Side-chain chemistry at an antibody interface with a bacterial Dps family protein

A surface that mixes acidic and basic side chains with small hydrophobic patches poses a chemical problem: a binder must cover the nonpolar groups while leaving nearby charges either paired or in contact with water. The target here, a bacterial Dps family protein, presented such a surface across its helices and an adjoining loop. The binder was an antibody Fv. All structures and binding outcomes described below were computational predictions, not measurements.

Target sequence: METVKKMNSYLADLAVMNVKLHNLHWNVVGKQFVSIHKFTEELYEDLFEKYDAVAEELKMLGEIPASTMVEYLKITDVKEESPRAFTVEEVLDHLVSDLNILKTKALHIRKSASEEDSFAVANMMEDHSSEYNKNLWFLKAMLAA

Starting Fv: VH: EVQLVESGGGLVQPKGSLKLSCAASGFDLILEKMNWVRQAPGKGLEWVARIGFSFSGGVTYYADSVKDRFTISRDDSQSMLYLQMNNLKTEDTAMYYCVREDLSYWGQGTSVTVSS VL: DIQMTQSPASLSASVGETVTITCRASGNVGNDLAWFQQKQGKSPQLLVYNARHLEDGVPSRFSGSGSGTQYSLKINSLQPEDFGSYYCQHYYESLWTFGGGTKLEIK

Predicted starting complex, target first:
Amino acid sequence: METVKKMNSYLADLAVMNVKLHNLHWNVVGKQFVSIHKFTEELYEDLFEKYDAVAEELKMLGEIPASTMVEYLKITDVKEESPRAFTVEEVLDHLVSDLNILKTKALHIRKSASEEDSFAVANMMEDHSSEYNKNLWFLKAMLAA
Amino acid sequence: EVQLVESGGGLVQPKGSLKLSCAASGFDLILEKMNWVRQAPGKGLEWVARIGFSFSGGVTYYADSVKDRFTISRDDSQSMLYLQMNNLKTEDTAMYYCVREDLSYWGQGTSVTVSS
Amino acid sequence: DIQMTQSPASLSASVGETVTITCRASGNVGNDLAWFQQKQGKSPQLLVYNARHLEDGVPSRFSGSGSGTQYSLKINSLQPEDFGSYYCQHYYESLWTFGGGTKLEIK
């Protein structure tokens, strides 16, 4: 029950992030364009795989996942941006902020799933959290350079 | 474990200056936006200042009551957040908290008293 | 600036009762609204964020609701440990404003 509600909230974030990352991917401008363009592409591909995996895990729990854009926009914690040119700094701001949201959601689901003995869900969230840590580490390293 | 520890409070005369510190541990400060919030004795909470990511230009915002007198800053390499308070007034007397943007983590506060 | 009007300023209730605290914003805050509990002598603790999302570890007897300019915090089956002060806060467009607070006293 609690885990399912958290998974639907996370699913909404993953769905909205796909559209948001494409906006950032297309519209970034600046000297680091190529690296940000590639990073956002790899990220939205990875998050789309996570989106499908989370929805399928909900199905395996006997649930019907949230499946419409209207529903997603009502429950997401991700803030959309209007289409416009973005500086590299603006894109990095969004990436760090949104990855923090996704990581927090994954960790909360992991904790709830472990308490409910939902081993498959907890395992998936451990993997997702590890990948978000890697994404944040790469961004931190890029910023130090 | 995430911790925020404020320090540098004390008694100061009006028009004086004081610099507050917030030591962050258990997370990477560079990956967080930070705020100061204050609470006068027996009163409610009042937001004071906000600082964004250093890599995004470290954009700052201030409450009107402290604008041009207070300066928020960060040193990510030392995991420190600061609040420089100049031209202090008696109405600045409060407990000062540092707070992460996600609202989940608050320090214990440091007390500032502005009195003649 | 968007102002927050919180009511009531104080409230007395018995253990087991249900209480509701409200906040009205002077403009739409887009569900960028939080509720805090503060016990005397302690730092505020987050209860609810984004209007209705319960912070991890907060008892389910707390719930947030509302949208646009009208928001509420509901406490079902009031417990002795719920005594203290409650604050709403918006964080719309990176600007933070707190409501005036509600002091909850247990009869």

Binder residues are labelled HC (heavy chain) or LC (light chain), and unlabelled residues belong to the target. Numbering is sequential along each chain and follows no antibody scheme. Each variant was made from, and compared with, the best design so far, called the template.

The first variant, HC Lys33Arg/LC Tyr49Thr, was predicted to destabilize the complex severely. In the template, HC Lys33 formed a salt bridge with Asp93, while the framework residue LC Tyr49 only grazed Asp77 and Lys105. Arginine kept the positive charge in a bulkier group, but the variant could not be placed reliably on the target, so the cause remained unclear.

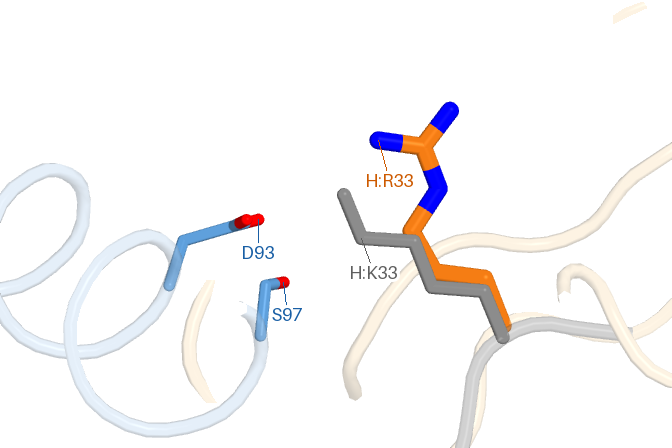
HC Lys33Arg overlaid on the template's pose near Asp93 and Ser97, with the old side chain gray, the new one orange and target residues blue. These views use one predicted model apiece and draw its polar contacts as dashes; the discussion ignores those that don't recur across predictions.

HC Glu32Asp/HC Phe53Met was expected to hurt binding badly. HC Glu32 had made marginal contact with Asp93's helical neighbor Asn100, and HC Phe53 had rested against Asp93 and Val96. No dependable binding mode emerged. Flexible methionine may have been a poor substitute for a flat ring, although the shortened acid could also have contributed.

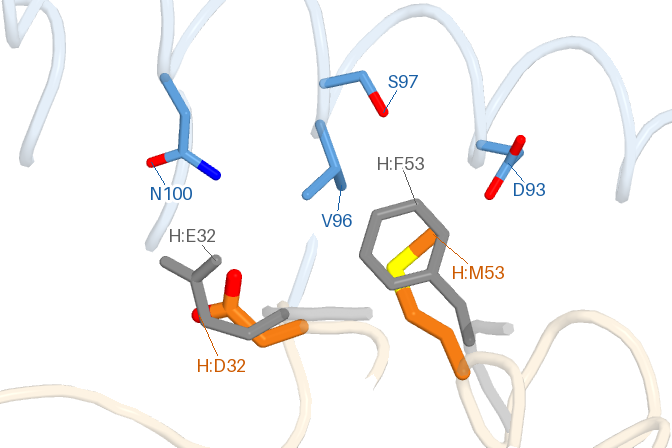
HC Phe53Met and HC Glu32Asp beside Asp93, Val96, Ser97 and Asn100.

Strong destabilization was also predicted for HC Phe53Thr/LC Asp56Ile. These mutations removed both the ring over Val96 and an LC carboxylate that had lain against His108 and paired with Lys111. Either loss could have mattered, and the variant's own contacts were uncertain.

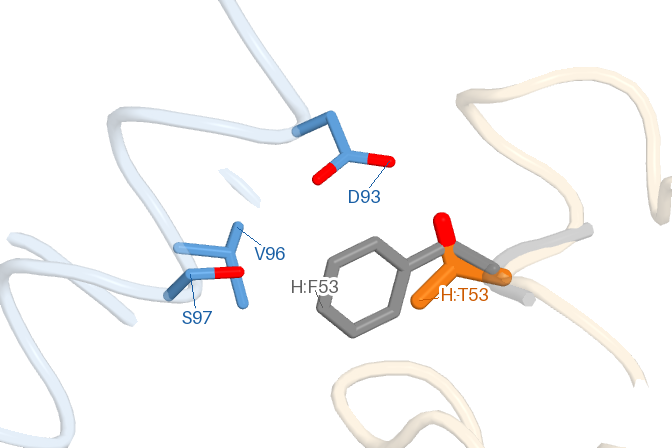
HC Phe53Thr superimposed on the template's pose, with Asp93, Val96 and Ser97.

HC Phe53Trp/HC Ser56Thr was predicted to destabilize the complex greatly. Both original residues touched Asp93, and the serine also hydrogen-bonded to it. A larger ring and an added methyl group might have crowded this spot, but there was no trustworthy structure to confirm it.

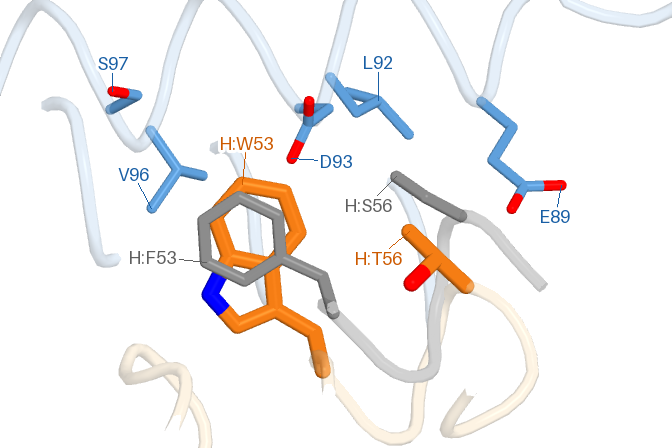
HC Phe53Trp and HC Ser56Thr near Glu89, Leu92, Asp93 and Val96.

With HC Asp28Arg/HC Leu31Tyr, the change was expected to hurt considerably. HC Asp28 had formed a salt bridge with Lys140, while HC Leu31 had contacted Val96 and made a backbone hydrogen bond to Asn100. Reversing the charge beside a lysine was a plausible cause, though the variant's position was unresolved.

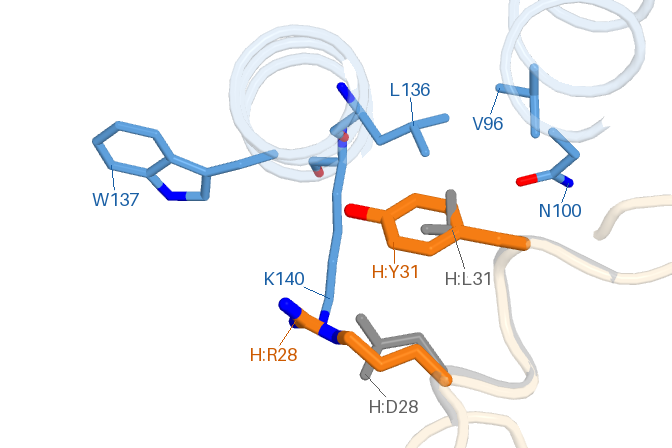
HC Leu31Tyr and HC Asp28Arg laid onto the template's pose, with Val96, Asn100, Leu136 and Lys140.

LC Asn31Trp/LC Asp56Tyr was predicted to stabilize the complex and became the template. LC Tyr56 gave up the aspartate's salt bridge to Lys111, but lay against both His108 and Lys111 and hydrogen-bonded to Glu115. LC Trp31 brushed Lys74, whereas the asparagine had made no lasting contact. Elsewhere, LC His53 lost its hydrogen bond to Asp77. The contacts suggested that tyrosine's broad ring and polar tip suited this patch, but neither mutation was tested alone.

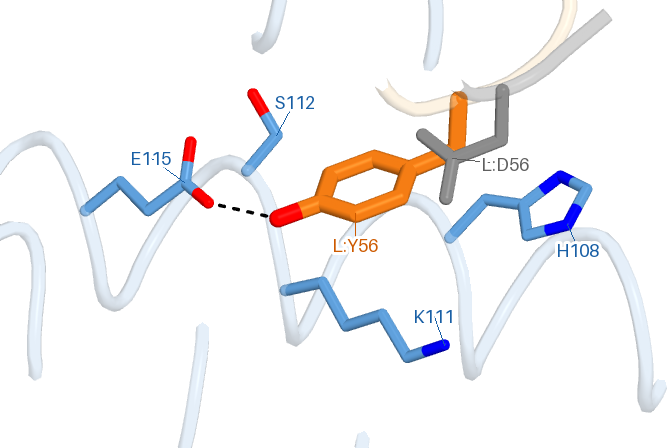
LC Asp56Tyr with His108, Lys111, Ser112 and Glu115.

On this template, HC Asp28Glu/HC Phe53Leu was expected to hurt severely. The acid that had paired with Lys140 became longer, and the ring on Asp93 and Val96 became aliphatic. No reliable arrangement was found, suggesting that preserving charge and hydrophobicity was not enough when the shapes changed.

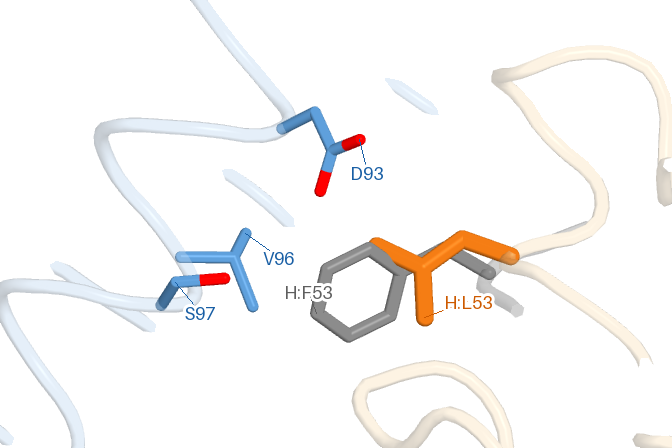
HC Phe53Leu next to Asp93, Val96 and Ser97.

HC Glu32Phe/LC His53Asn was expected to help, and both mutations were carried forward. HC Phe32 settled against Asn100, which the glutamate had scarcely reached. LC Asn53 hydrogen-bonded to Asp77, replacing the histidine's glancing contacts with Ser9, Ile75 and Asp77. Together these gains apparently outweighed the loss of packing between HC Ser56 and Asp93.

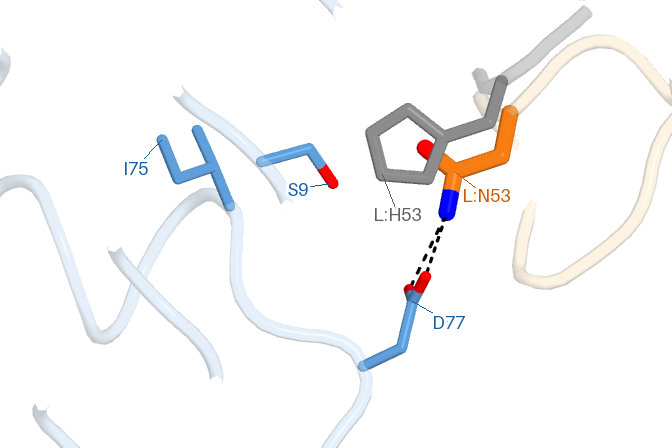
LC His53Asn with Ser9, Ile75 and Asp77.

HC Ile30Phe/HC Leu31Phe was predicted to stabilize the complex further and became the new template. HC Phe30 retained contact with Lys140 and also reached Leu143. HC Phe31 added Leu136 while keeping the leucine's contacts with Val96 and Lys140 and its backbone hydrogen bond to Asn100. The larger rings probably buried more of the nonpolar surface formed by the target's leucines and the hydrocarbon stem of Lys140.

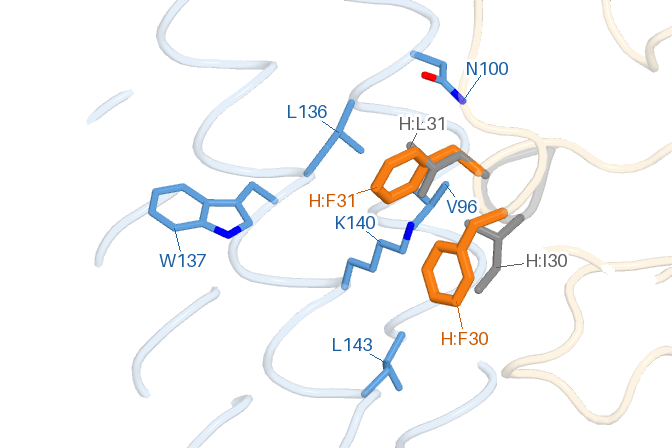
HC Leu31Phe and HC Ile30Phe among Val96, Asn100, Leu136, Lys140 and Leu143.

For HC Asp28Arg/LC Tyr56Arg, the prediction was a large destabilization. The Fv sat differently on the target, with HC Arg28 near the like-charged Lys103 and the salt bridge to Lys140 gone. LC Arg56 left the His108, Lys111 and Glu115 patch to touch Ile75 and pair with Asp77. That new salt bridge evidently did not compensate.

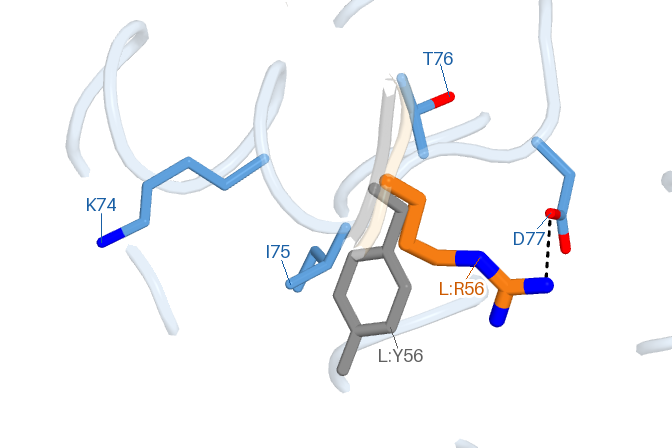
LC Tyr56Arg near Lys74, Ile75, Thr76 and Asp77, with the template laid onto the variant's pose.

HC Phe30Ser/LC Trp31Asn was expected to hurt substantially. HC Ser30 hydrogen-bonded to Lys140 but lacked the ring's packing against Lys140 and Leu143. LC Trp31 rested on Asp77 in this template, whereas the restored asparagine made no persistent contact. A salt bridge from LC Arg52 to Asp77 also disappeared. The loss of aromatic surface on either chain may have been responsible.

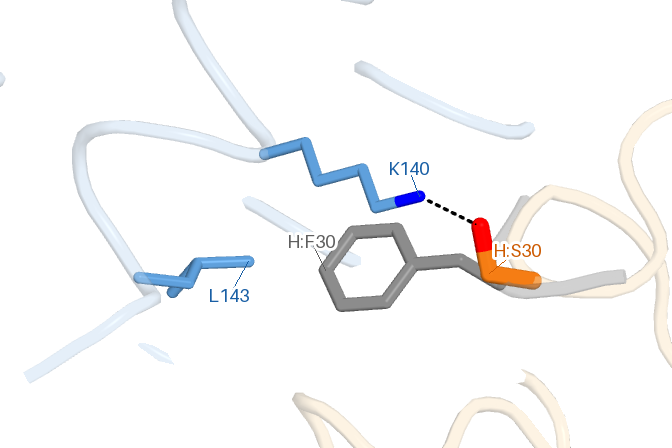
HC Phe30Ser beside Lys140 and Leu143.

HC Phe30Leu/LC Asn50Thr was predicted to destabilize the complex sharply. HC Leu30 touched Lys140 but fell short of Leu143, while LC Thr50 kept the hydrogen bond to Asp77 and added packing there. HC Ser56 gained a hydrogen bond to Asp93, but HC Phe55 lost contact with that residue and LC Arg52 lost its salt bridge. Isoleucine, serine and leucine at HC position 30 had all missed Leu143, which suggested that phenylalanine's reach mattered.

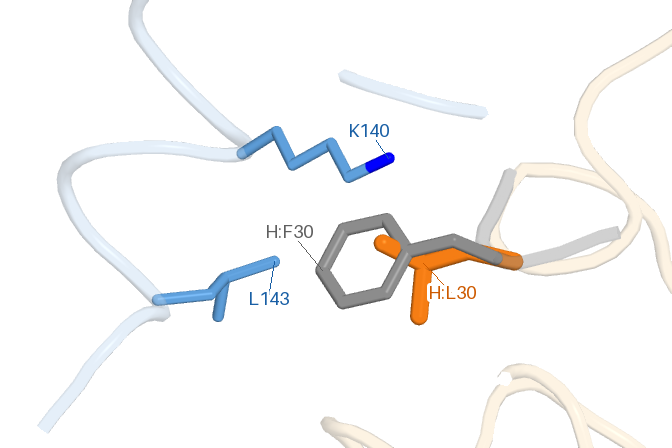
HC Phe30Leu beside Lys140 and Leu143.

LC Asn50Asp/LC Tyr56Pro was expected to hurt. LC Asp50 placed a negative charge against Asp77 where there had been a hydrogen bond, and LC Asn53 also lost its bond to that residue. LC Pro56 still touched His108 and Lys111 but had no hydroxyl for Glu115. Hydrogen bonds gained elsewhere (HC Ser56 to Asp93, LC Trp31 to the Lys74 backbone and LC Tyr49 to His108) seemingly did not offset these costs.

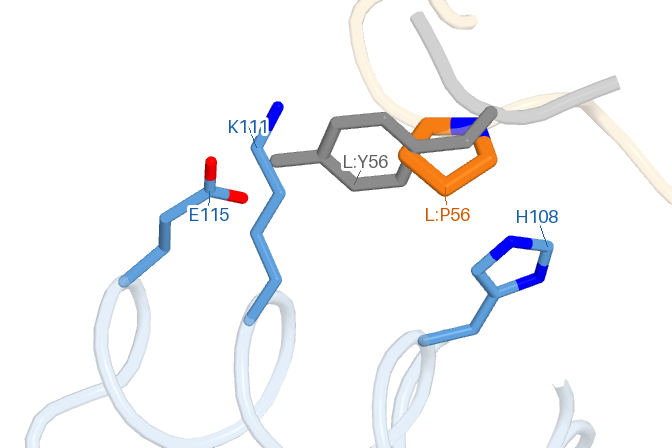
LC Tyr56Pro with His108, Lys111 and Glu115.

Destabilization was likewise predicted for LC Arg52Thr/LC Tyr56Gln. LC Thr52 made no stable contact in place of the arginine's salt bridge to Asp77. LC Gln56 stayed against His108 and hydrogen-bonded to Lys6, but no longer engaged Lys111 or Glu115. Either change could have explained the outcome.

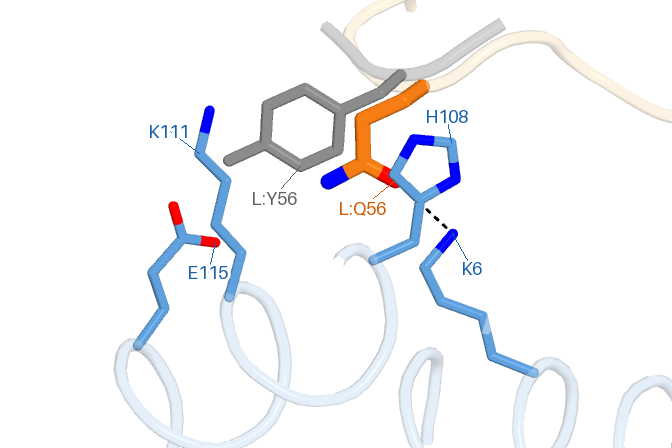
LC Tyr56Gln with Lys6, His108, Lys111 and Glu115.

The best design overall carried HC Ile30Phe/Leu31Phe/Glu32Phe and LC Asn31Trp/His53Asn/Asp56Tyr. It was predicted to form a far more stable complex than the starting Fv, and its interface was modelled with confidence.

Final Fv: VH: EVQLVESGGGLVQPKGSLKLSCAASGFDLFFFKMNWVRQAPGKGLEWVARIGFSFSGGVTYYADSVKDRFTISRDDSQSMLYLQMNNLKTEDTAMYYCVREDLSYWGQGTSVTVSS VL: DIQMTQSPASLSASVGETVTITCRASGNVGWDLAWFQQKQGKSPQLLVYNARNLEYGVPSRFSGSGSGTQYSLKINSLQPEDFGSYYCQHYYESLWTFGGGTKLEIK

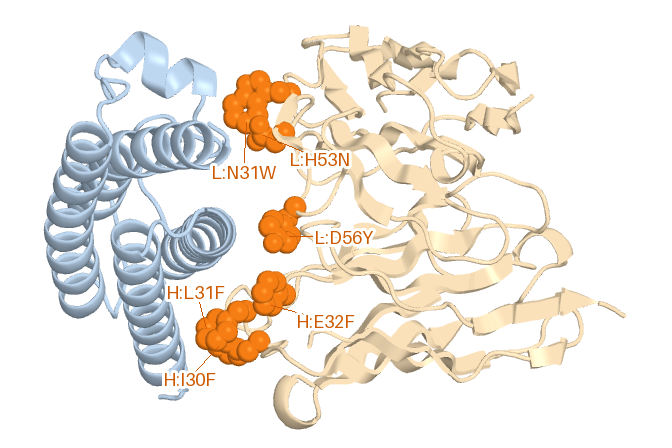
The final complex, with the target pale blue, the binder pale orange and side chains that differ from the start as orange spheres.

Against this target, the predictions favored aromatic packing on the helices, bordered by complementary charges. Phenylalanines at HC positions 30, 31, 32, 53 and 55 together covered Leu92, Val96, Asn100, Leu136, Lys140 and Leu143. Around them, HC Asp28 paired with Lys140, HC Lys33 with Asp93 and LC Asp32 with Lys79. The loop residue Asp77 was best served by hydrogen-bond donors and a positive charge (LC Asn50, LC Asn53 and LC Arg52), with LC Trp31 alongside. At LC position 56 the preferred residue was tyrosine, which spanned His108 and Lys111 and reached Glu115.

The predictions disfavored replacing HC Phe53, even with another hydrophobic residue, as well as shrinking HC Phe30, putting arginine at HC position 28, giving up LC Tyr56 or placing an acid beside Asp77. Because every variant carried paired mutations, these preferences for single positions remained inferences.